# What a PIN Domain Nuclease Asks of an Antibody

Let us begin with the patch of target that the binder covers. The target is a PIN domain nuclease from Cytophagales, and the patch is crowded with acid: Glu32 and Glu33 in one loop, Glu62 and Glu69 on a helix. Between them lie aromatic residues, Tyr13 and Phe14, the small Ala29, and a polar edge at Asn58 and Asn70. What should an antibody place against such a surface?

Every structure and every binding effect discussed here is inferred by computation; none has been observed in an experiment.

Target sequence: MRFLLDTHTILWYFDEIGNLSEKTHEIIAKNEEECFVSIISLYEMAIKVNIKKLQLKNSIDEYKNGLIENGFTIIPIEIHHLKYYTHLPQNPTHKDPFDRLIISTAVVEGLKIISKDEKFNLYPDIVETVW

The binder is an antibody Fv, a heavy-chain and a light-chain variable domain, each numbered sequentially from its first residue.

Starting design, the first current lead: VH: QVQLVQSGAEVKKPGASVKVSCKASGYSLRLSRISWVRQAPGQGLEWMGVIHPSGYALYAQKLQGRVTMTTDTSTSTAYMELRSLRSDDTAVYYCARRYGYYLDVWGQGTTVTVSS VL: DIQMTQSPSSLSASVGDRVTITCRASEDSPGGSSWYQQKPGKAPKLLIYALDTLETGVPSRFSGSGSGTDFTLTISSLQPEDFATYYCQQPSYPLTFGQGTKLEIK

The two are predicted to dock like this:
């Protein structure tokens, strides 16, 4: 079973004990070789730091190296992710381009999303979420 | 330059507990996983568990309920505590950094002897 | 749990010999296999990771190969310092090691 972590899940995995449920921790810890992260999550972190919406405990480089060291595969943005994005249904209550690209990546790569974010439930026939 | 240095040998009686320390130098434990592996006299290597950066630990099923693994990032030290010791817990206990899917840096080992 | 069956359990060889140690997983190991060398009284040392990649500082006489469930460590020309016990390891939860191969020099 293959998983894609969203941006908050990455930060909770490294920095905030207690925000990540014991169940979610177990899923990640037992399936590390099948856990993936999109480069777009690192980009989202960088933007939020730049606009003062997020304070990181580590540098972006340190998170990248930590992800690799912990056995996660970082997926680049690929053209076929973008092609799917152009067909992703519009939702008036969910416009976040980072989340929508994460959804598109998960669909194209056949991944379940590990996220607490209920907004992914707006795509019930498109992507599966786990928490 | 990257090193893991473990605490010294221990002699314990059955029923006691042991806590082995593993201090990292030359790198940071903050984003790192540490595995613990033991080796009984004349035997092979047995994986005990792993402590993740978040503080979540995943243990070998055989040891569930008897083992606790923790880290203190301020001192760059990982700990493994094994409780309710039995004579068959006599072994050398190693900590090792897990990098990707393999154990690239090992501590020198800590001998724990359990005898009455 | 993935079991790693290592063979042979021990062997004796002379300096200059070609030595082959095999390891078989009970099911496909998606992370591949790694190999460790352990000398008496010392901690294990990583030799090979990701099937066939040598760890830094490991002599080129060591090589790894394999696919699916079958993995092999080869020492092309045995040296006196290669006297040790060798372990394979698969990385999936729970991590498991082969039972070891003790290599003795005649």
């Amino acid at each position: 079973m293959r998983f894609l972590l969203d941006t908050h899940t990455i930060l909770w995995y490294f920095d905030e004990i207690g925000n990540l449920s014991e169940k979610t921790h177990e899923i990640i810890a037992k399936n590390e070789e099948e856990c993936f992260v999109s480069i777009i999550s690192l980009y989202e972190m960088a933007i939020k730091v730049n606009i003062k919406k997020l304070q990181l405990k580590n540098s972006i480089d340190e998170y990248k190296n930590g992800l690799i060291e912990n056995g996660f595969t970082i997926i680049p943005i690929e053209i076929h992710h973008l092609k799917y994005y152009t067909h992703l249904p519009q939702n008036p209550t969910h416009k976040d381009p980072f989340d929508r690209l994460i959804i598109s990546t998960a669909v194209v790569e056949g991944l379940k999303i590990i996220s607490k974010d209920e907004k992914f439930n707006l795509y019930p026939d498109i992507v599966e979420t786990v928490w | 330059q990257v090193q893991l240095v473990q605490s010294g040998a221990e002699v314990k009686k059955p029923g006691a507990s042991v806590k082995v320390s593993c201090k990292a130098s030359g790198y940071s434990l903050r984003l790192s996983r540490i595995s613990w592996v033991r080796q009984a006299p004349g035997q092979g290597l047995e994986w005990m568990g792993v402590i993740h950066p978040s503080g979540y630990a995943l243990y070998a099923q055989k040891l569930q309920g008897r083992v606790t693994m923790t880290t203190d990032t301020s001192t760059s030290t990982a700990y493994m505590e094994l409780r309710s010791l039995r004579s068959d817990d006599t072994a050398v206990y190693y900590c090792a950094r897990r990098y990707g899917y393999y154990l690239d840096v090992w501590g020198q080992g800590t001998t724990v002897t359990v005898s009455s | 749990d993935i079991q790693m069956t290592q063979s042979p359990s021990s062997l004796s060889a002379s300096v200059g010999d070609r030595v082959t140690i095999t390891c078989r997983a009970s099911e496909d190991s998606p992370g591949g296999s790694s190999w460790y060398q352990q000398k008496p009284g010392k901690a294990p040392k990583l030799l090979i990771y990701a099937l066939d990649t040598l760890e830094t500082g490991v002599p080129s006489r060591f090589s790894g190969s394999g696919s699916g469930t079958d993995f092999t460590l080869t020492i092309s020309s045995l040296q006196p310092e290669d006297f040790a016990t060798y372990y394979c390891q698969q990385p999936s939860y729970p991590l498991t090691f082969g039972q070891g191969t003790k290599l003795e020099i005649k």

The heavy chain does most of the work. Its first loop lies by Phe14, Glu62 and Asn70, its second by Tyr13, His25 and Ala29, and its third by Glu32, Glu33 and Glu69. The light chain adds a little at Glu33 and Lys30.

## Heavy-chain Arg33 to Tyr, light-chain Ser92 to Gly and Tyr93 to Pro

Heavy-chain Arg33 forms a salt bridge with target Glu32 and hydrogen-bonds to Asn70 and to the backbones of Glu69 and Asn70. Light-chain Ser92 hydrogen-bonds to Glu33, and Tyr93 packs against Lys30. In the computational model, do these three changes tighten or loosen the complex?

They loosen it, and the predicted loss is large. The model gives no placement of the variant reliable enough to read new contacts from. One likely factor is that tyrosine lacks the positive charge that pairs with Glu32, though the three changes cannot be separated. The current lead stays.

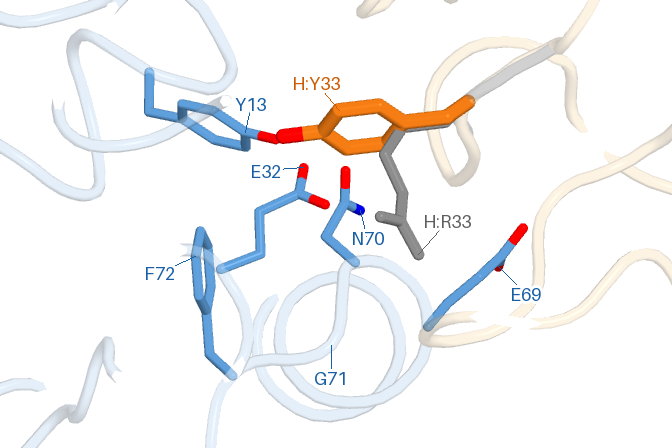
Heavy-chain Arg33 to Tyr, laid onto the earlier design's pose, near target Glu32, Glu69 and Asn70; the old side chain is gray, the new one orange and the target blue. The close-ups each come from a single predicted structure, whose polar contacts are dashed; a bond that most other predictions lack is treated as absent in the text.

## Heavy-chain Arg30 to Phe and Ser32 to Thr

In the current lead, heavy-chain Arg30 only grazes target Phe14 and Asn58, while Ser32 hydrogen-bonds to Glu69. Does this pair of changes weaken or strengthen predicted binding?

It weakens it, again by a wide margin, and the lead is kept. The new side chains cannot be placed with confidence. The old contacts do not explain so large a drop: Arg30 was doing little that we can see, and threonine keeps serine's hydroxyl.

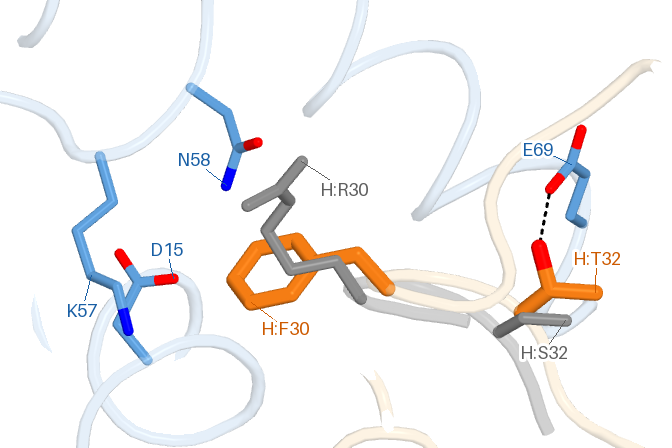
Heavy-chain Arg30 to Phe and Ser32 to Thr, near target Asp15, Lys57, Asn58 and Glu69.

## Heavy-chain Ser32 to Thr, Arg33 to Ser and Tyr101 to Ile

Here Ser32 gives up its place beside target Glu69, and Arg33 its salt bridge with Glu32. Tyr101, which packs on Glu33 and Gly71 and hydrogen-bonds to the backbone of Gly71, is replaced too. Do the changes leave predicted binding intact?

No, they are expected to impair it severely, so the lead is unchanged. Once more there is no trustworthy pose to inspect. Serine is short and uncharged, so it probably cannot replace Arg33 opposite Glu32, but the other two changes may share the blame.

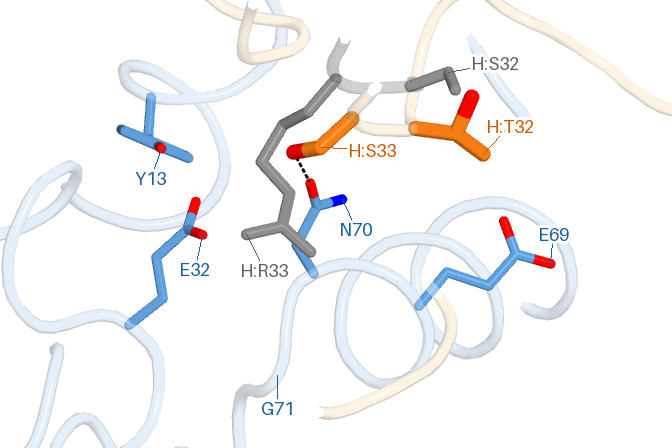
Heavy-chain Arg33 to Ser and Ser32 to Thr, near target Glu32, Glu69 and Asn70.

## Heavy-chain Gly55 to Arg

Gly55, in the second heavy-chain loop, has no side chain and comes only marginally close to target Ile17. Suppose arginine were introduced there. What would happen to binding?

It would likely improve, according to the model. Arg55 now packs against Glu16 and forms a salt bridge with it. The attraction of opposite charges is the probable reason, and as this is the only change, the predicted gain belongs to it. Arg55 is carried forward in the new current lead.

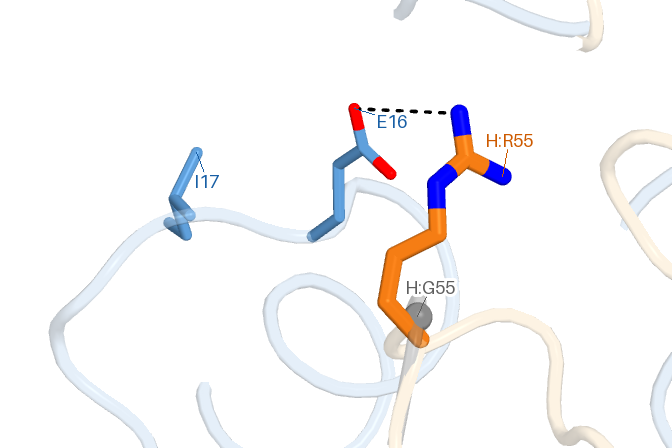
Heavy-chain Gly55 to Arg, near target Glu16 and Ile17.

## Heavy-chain Ser28 to Leu and Gly100 to Gln

Ser28 has no steady contact with the target. Gly100 has one, a hydrogen bond between its backbone and that of Glu69. Is replacing both likely to be harmful to binding?

No, the prediction is that it is beneficial, and both changes join the lead. Leu28 packs on Glu62. Gln100 packs on Ile68 and keeps the backbone bond to Glu69. Nearby, Arg30 gains hydrogen bonds to Tyr63 and to the backbone of Phe14, while Leu31 loses its packing on Asn58. Longer side chains probably cover more of the target here, though the pair cannot be divided.

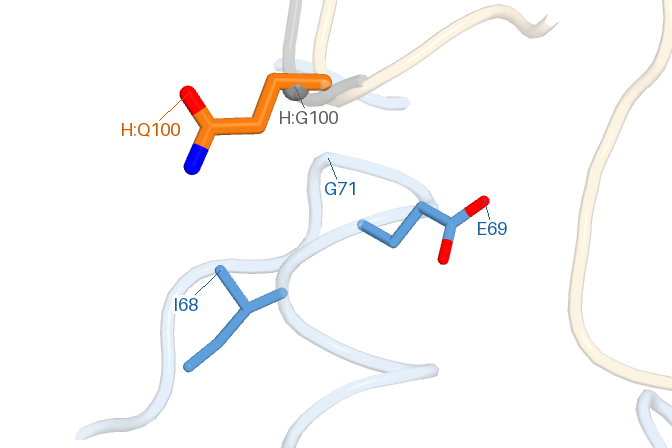
Heavy-chain Gly100 to Gln, near target Ile68, Glu69 and Gly71.

## Heavy-chain Pro53 to Phe, Ser54 to Lys and Tyr56 to Val

Three neighbors change together. Pro53 packs on target Tyr13, Phe14 and Asn70. Ser54 packs on Tyr13, shares a backbone hydrogen bond with it, and also bonds to His25. Tyr56 lies over His25, Glu26 and Ala29. Were the binder to carry all three changes, how would it fare against the current lead?

Likely far worse, so the lead stands. Phe53 keeps only Phe14, Lys54 hardly meets Ile17, and Val56 keeps only His25. Arg30 also loses its bond to the backbone of Phe14. Valine is smaller than tyrosine and has no ring, which may account for part of the lost coverage.

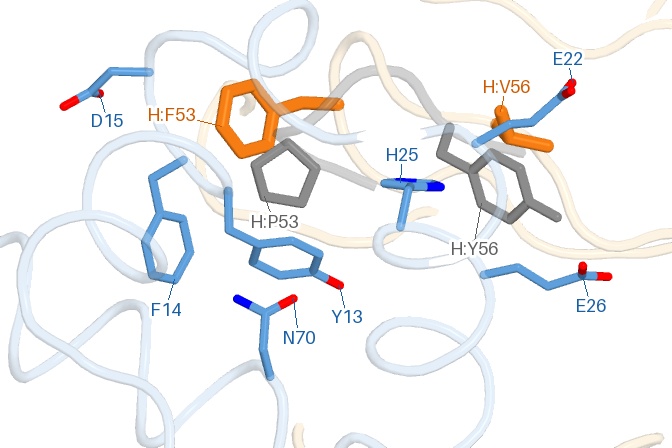
Heavy-chain Tyr56 to Val and Pro53 to Phe, near target Tyr13, Phe14, His25 and Glu26.

## Heavy-chain His52 to Arg

His52 packs on target Tyr13 and Ala29 and hydrogen-bonds to Glu32. With arginine in its place and nothing else altered, does the modelled complex tighten or loosen?

It loosens, plainly though not drastically, and His52 is retained. Yet Arg52 forms a salt bridge with Glu32, packs on Ala29 and hydrogen-bonds to that residue's backbone. Meanwhile Arg98 shifts its salt bridge from Glu32 to Glu33. These contacts do not tell us why the prediction falls.

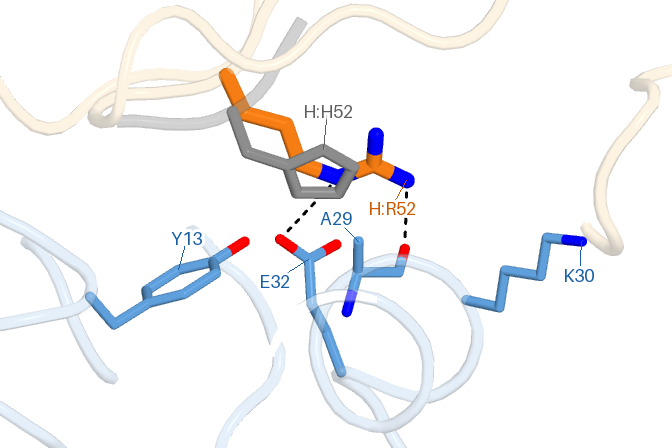
Heavy-chain His52 to Arg, near target Tyr13, Ala29, Lys30 and Glu32.

## Heavy-chain His52 to Arg and Tyr101 to Thr, light-chain Gly32 to Ala

Now the same arginine comes with company. Tyr101 packs on target Glu33 and Gly71 and bonds to the backbone of Gly71; light-chain Gly32 has no steady target contact. Does the trio weaken or strengthen predicted binding?

It strengthens it, and all three changes are carried forward. Arg52 again pairs with Glu32 and packs on Ala29, but now hydrogen-bonds to Tyr13. Thr101 keeps Glu33 and gives up Gly71, and light-chain Ala32 still meets nothing. Ser54 gains bonds to the backbones of Trp12 and Tyr13. Since Arg52 alone is predicted to hurt, the gain seems to depend on its partners, but which one matters is not resolved.

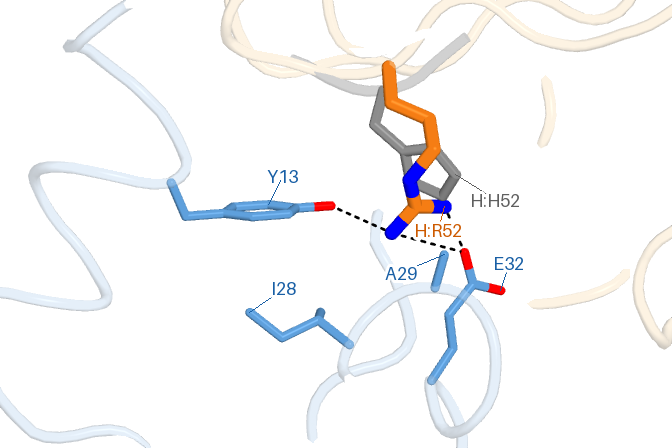
Heavy-chain His52 to Arg, near target Tyr13, Ala29 and Glu32.

## Heavy-chain Arg97 to Lys and light-chain Pro30 to Tyr

Arg97 sits at the margin of target Glu69, and light-chain Pro30 has no steady contact. Does this pair leave predicted binding intact?

No, it is expected to impair it, by a clear but moderate amount, and the lead holds. Lys97 does gain a salt bridge with Glu69, while light-chain Tyr30 reaches nothing. But Ser32 loses its hydrogen bond to the same Glu69, and Pro53 its packing on Tyr13. Perhaps the new charge pair costs more at its neighbors than it brings.

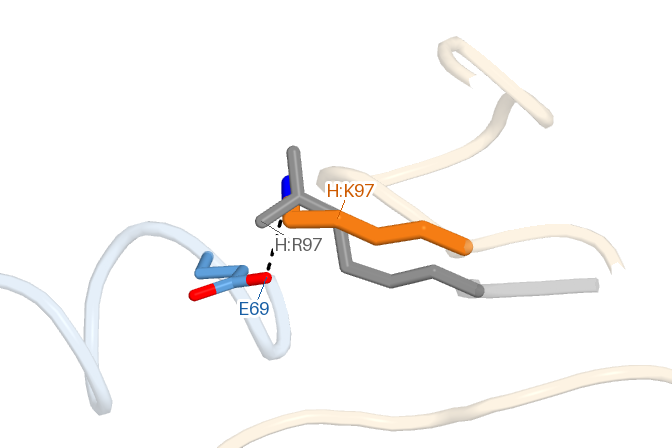
Heavy-chain Arg97 to Lys, near target Glu69.

## Light-chain Glu55 to Gln

Light-chain Glu55 has no steady contact with the target. Suppose it became glutamine, losing its negative charge. What would happen?

Probably little change at all, the model says, and the lead is not replaced. Gln55 is equally out of touch, and the one difference recorded elsewhere is a lost bond from heavy-chain Ser54 to the backbone of Asp15. A side chain this far from the target likely has little say.

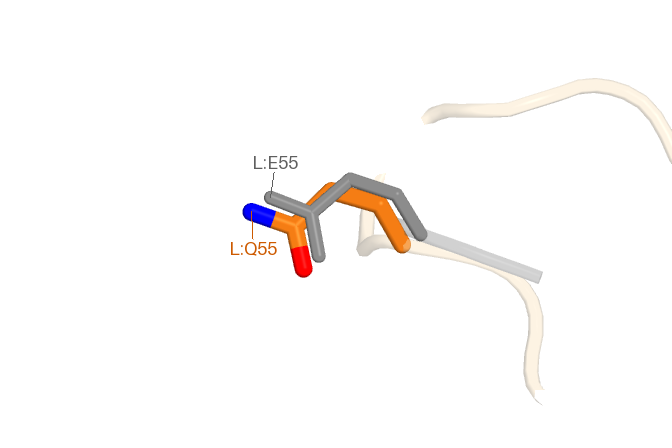
Light-chain Glu55 to Gln, with no target residue close enough to be drawn.

## Heavy-chain Leu58 to Thr

Leu58 lies at the rim of the second heavy-chain loop, with only a marginal contact to target Ala29. Is threonine there likely to be harmful?

No, it is predicted to be beneficial, and Thr58 enters the current lead. Its own contact with Ala29 is as faint as before. Around it, Arg33 regains packing on Glu32, Pro53 regains Asn70, and Ser54 regains its backbone bond with Tyr13, while Arg52 loses its bond to Tyr13. The change is alone, so the gain is its own, but its direct contacts do not explain it.

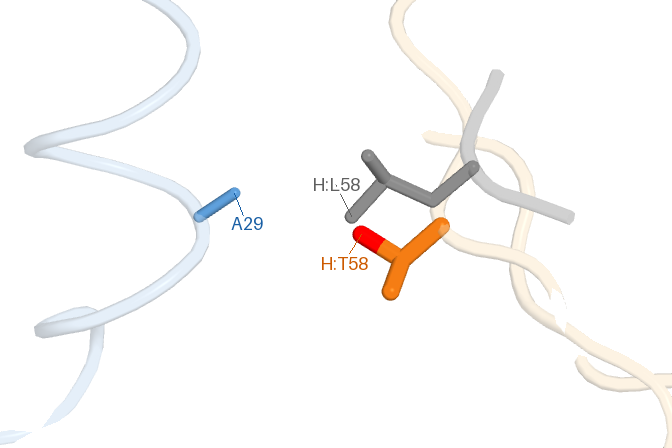
Heavy-chain Leu58 to Thr, near target Ala29.

## Heavy-chain Arg30 to Lys and Leu31 to Arg

By now Arg30 is busy. It forms a salt bridge with target Asp15, hydrogen-bonds to Asn58, Tyr63 and the backbone of Phe14, and packs on Lys57 despite the like charge. Leu31 packs on Phe14, Glu62 and Tyr63, and its backbone bonds to Asn70. Were the binder to carry both changes, how would it compare with the lead?

Likely far worse, and neither is kept. No dependable pose emerges. Arg31 would put a charge where leucine packs beside two aromatic rings, which may be unfavorable, but the effect of Lys30 cannot be separated from it.

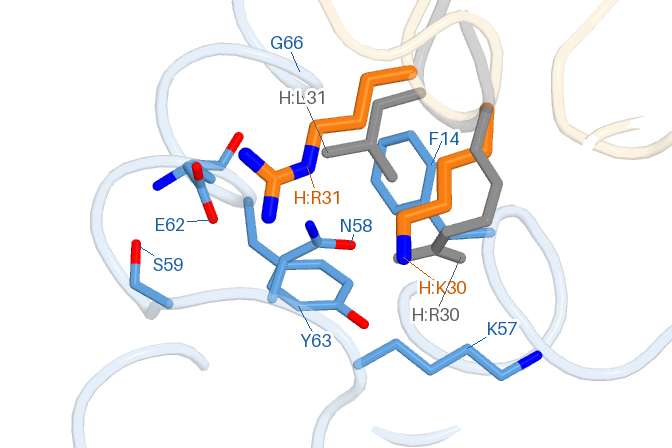
Heavy-chain Leu31 to Arg and Arg30 to Lys, laid onto the earlier design's pose, near target Phe14, Lys57, Asn58, Glu62 and Tyr63.

## Heavy-chain Arg30 to Thr and Pro53 to Trp, light-chain Tyr93 to Leu

Arg30 leaves the network just described, Pro53 leaves target Tyr13, Phe14 and Asn70, and light-chain Tyr93 leaves Glu32, which it packs on and hydrogen-bonds to. Do these changes tighten or loosen the modelled complex?

They loosen it greatly, and the lead remains. Thr30 scarcely reaches Asn58, Trp53 only skims Phe14 and Glu16, and light-chain Leu93 touches nothing steadily. Ser54 also lets go of Tyr13. Threonine, short and uncharged, probably cannot do Arg30's work, though this is one loss among several.

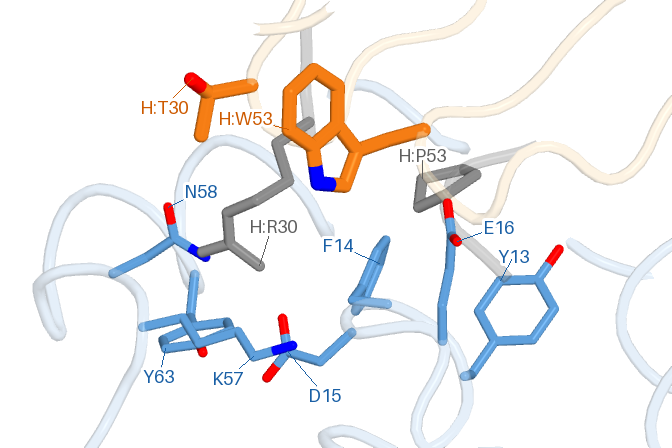
Heavy-chain Arg30 to Thr and Pro53 to Trp, near target Tyr13, Phe14, Asp15, Asn58 and Tyr63.

## Heavy-chain Leu28 to Met, Leu31 to Tyr and Arg52 to Thr

Leu28 packs on target Glu62, Leu31 on Phe14, Glu62 and Tyr63, and Arg52 on Tyr13 and Ala29 with a salt bridge to Glu32. Do the three changes weaken or strengthen predicted binding?

They weaken it, by a large amount, and none is adopted. Met28 still packs on Glu62. Tyr31 meets Phe14, Asn58, Glu62 and Gly66, and its backbone still bonds to Asn70. Thr52 keeps Tyr13 and Ala29 but has no charge to offer Glu32, a plausible part of the loss. Arg30 also drops its salt bridge with Asp15.

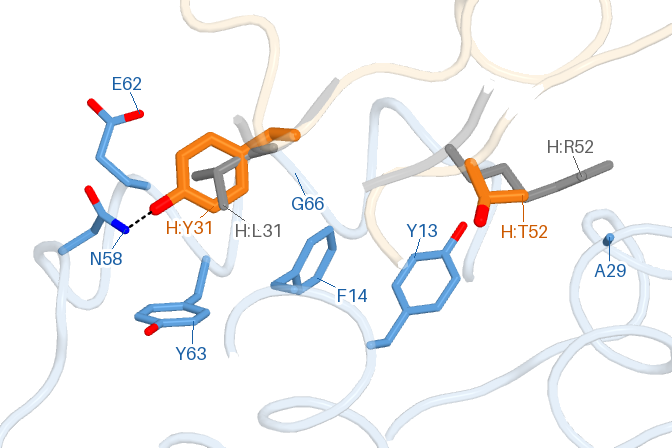
Heavy-chain Leu31 to Tyr and Arg52 to Thr, near target Tyr13, Phe14, Ala29, Asn58 and Glu62.

## Heavy-chain Arg30 to Leu, Ser32 to Leu and Arg55 to Met

Two arginines and a serine become greasy. Arg30 holds target Asp15 and its neighbors, Ser32 bonds to Glu69, and Arg55 in the current lead packs on Ile17. Do these changes leave predicted binding intact?

No, it is expected to suffer, plainly rather than drastically, and the lead stays. Leu30 and Leu32 barely meet their old partners, while Met55 still packs on Ile17. Leucine can neither pair with a charge nor form a side-chain hydrogen bond, which probably matters at position 30, 32 or both.

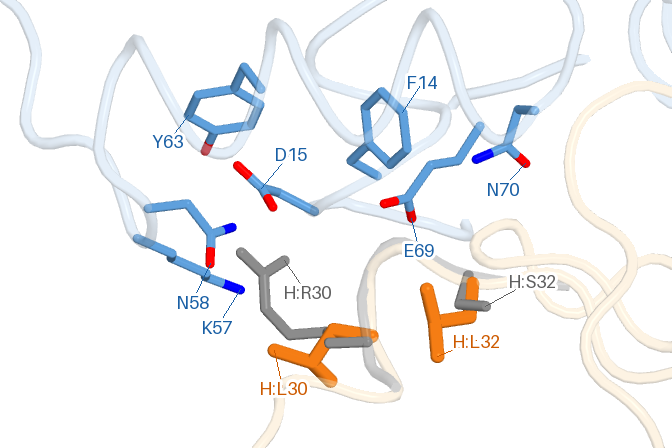
Heavy-chain Arg30 to Leu and Ser32 to Leu, near target Phe14, Asp15, Asn58, Tyr63 and Glu69.

## Heavy-chain Arg55 to Tyr

Arg55 packs on target Ile17. Suppose a tyrosine took its place, alone. What would happen to binding?

It would probably weaken, and by a large margin in the prediction, so Arg55 is retained. Yet Tyr55 packs on Tyr13, Ile17, Leu20 and His25 and hydrogen-bonds to His25, far more than Arg55 does. Elsewhere Arg30 loses its bond to the backbone of Phe14, and Arg52 its packing on Ala29. Perhaps the bulky ring gains its own contacts at its neighbors' expense.

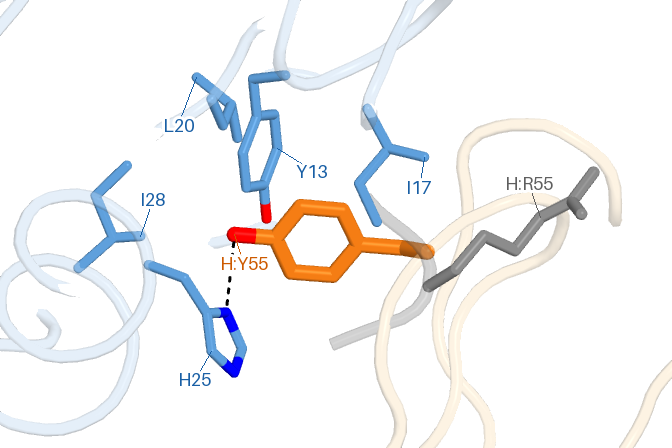
Heavy-chain Arg55 to Tyr, near target Tyr13, Ile17, Leu20 and His25.

## Heavy-chain Arg55 to Gly and Thr101 to Arg

Arg55 packs on target Ile17, and Thr101 packs on Glu33. Is removing one arginine while adding another likely to be harmful?

No, likely neutral: the model ranks the variant about level with the lead, which is not replaced. Gly55 has only a trace of contact with Ile17, while Arg101 packs on Glu33 and forms a salt bridge with it. The new charge pair may offset what is lost at position 55, but the two effects are not separated.

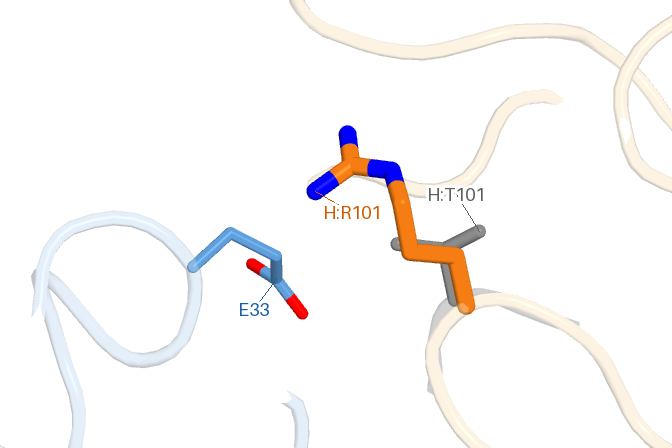
Heavy-chain Thr101 to Arg, near target Glu33.

## The design that stands

The best design overall is therefore the lead that took in Thr58. It differs from the start by heavy-chain Leu28, Arg52, Arg55, Thr58, Gln100 and Thr101 and light-chain Ala32, and it is predicted to bind far better.

Final design: VH: QVQLVQSGAEVKKPGASVKVSCKASGYLLRLSRISWVRQAPGQGLEWMGVIRPSRYATYAQKLQGRVTMTTDTSTSTAYMELRSLRSDDTAVYYCARRYQTYLDVWGQGTTVTVSS VL: DIQMTQSPSSLSASVGDRVTITCRASEDSPGASSWYQQKPGKAPKLLIYALDTLETGVPSRFSGSGSGTDFTLTISSLQPEDFATYYCQQPSYPLTFGQGTKLEIK

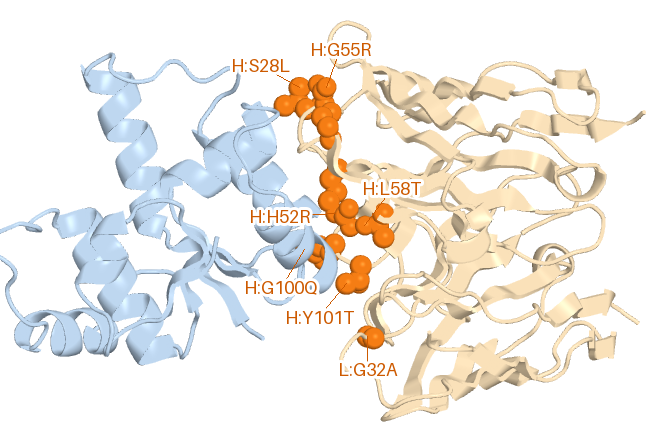
The whole final complex, with the target pale blue, the binder pale orange and the side chains that differ from the start shown as orange spheres.

## What this target wants from a binder

What do the predictions favor? First, positive charge facing the acidic patch. Heavy-chain Arg33 and Arg52 pair with target Glu32, Arg98 with Glu33, and Arg30 with Asp15. Every variant that replaces Arg30 or Arg33 is predicted to lose, though always with other changes present. Arg52 carries a caution: it is favored only in company.

Second, a close fit around the aromatic residues. Leu31, Pro53 and Tyr56 cover Phe14, Tyr13 and His25, and the larger or charged replacements tried at 31 and 53 all sit in losing variants, never alone. Small polar Ser32 and Ser54 serve Glu69 and Tyr13.

Third, reach at the edges, with restraint. Arg55 is favored over glycine in one setting and over tyrosine in another, and Gln100 appears in a winning pair. At position 101, threonine is favored in company, and arginine looks tolerable.

What is best avoided? Uncharged substitutes for the key arginines, and bulk at position 55, however many contacts it makes. A new contact is worth having, the predictions suggest, only if its neighbors keep theirs.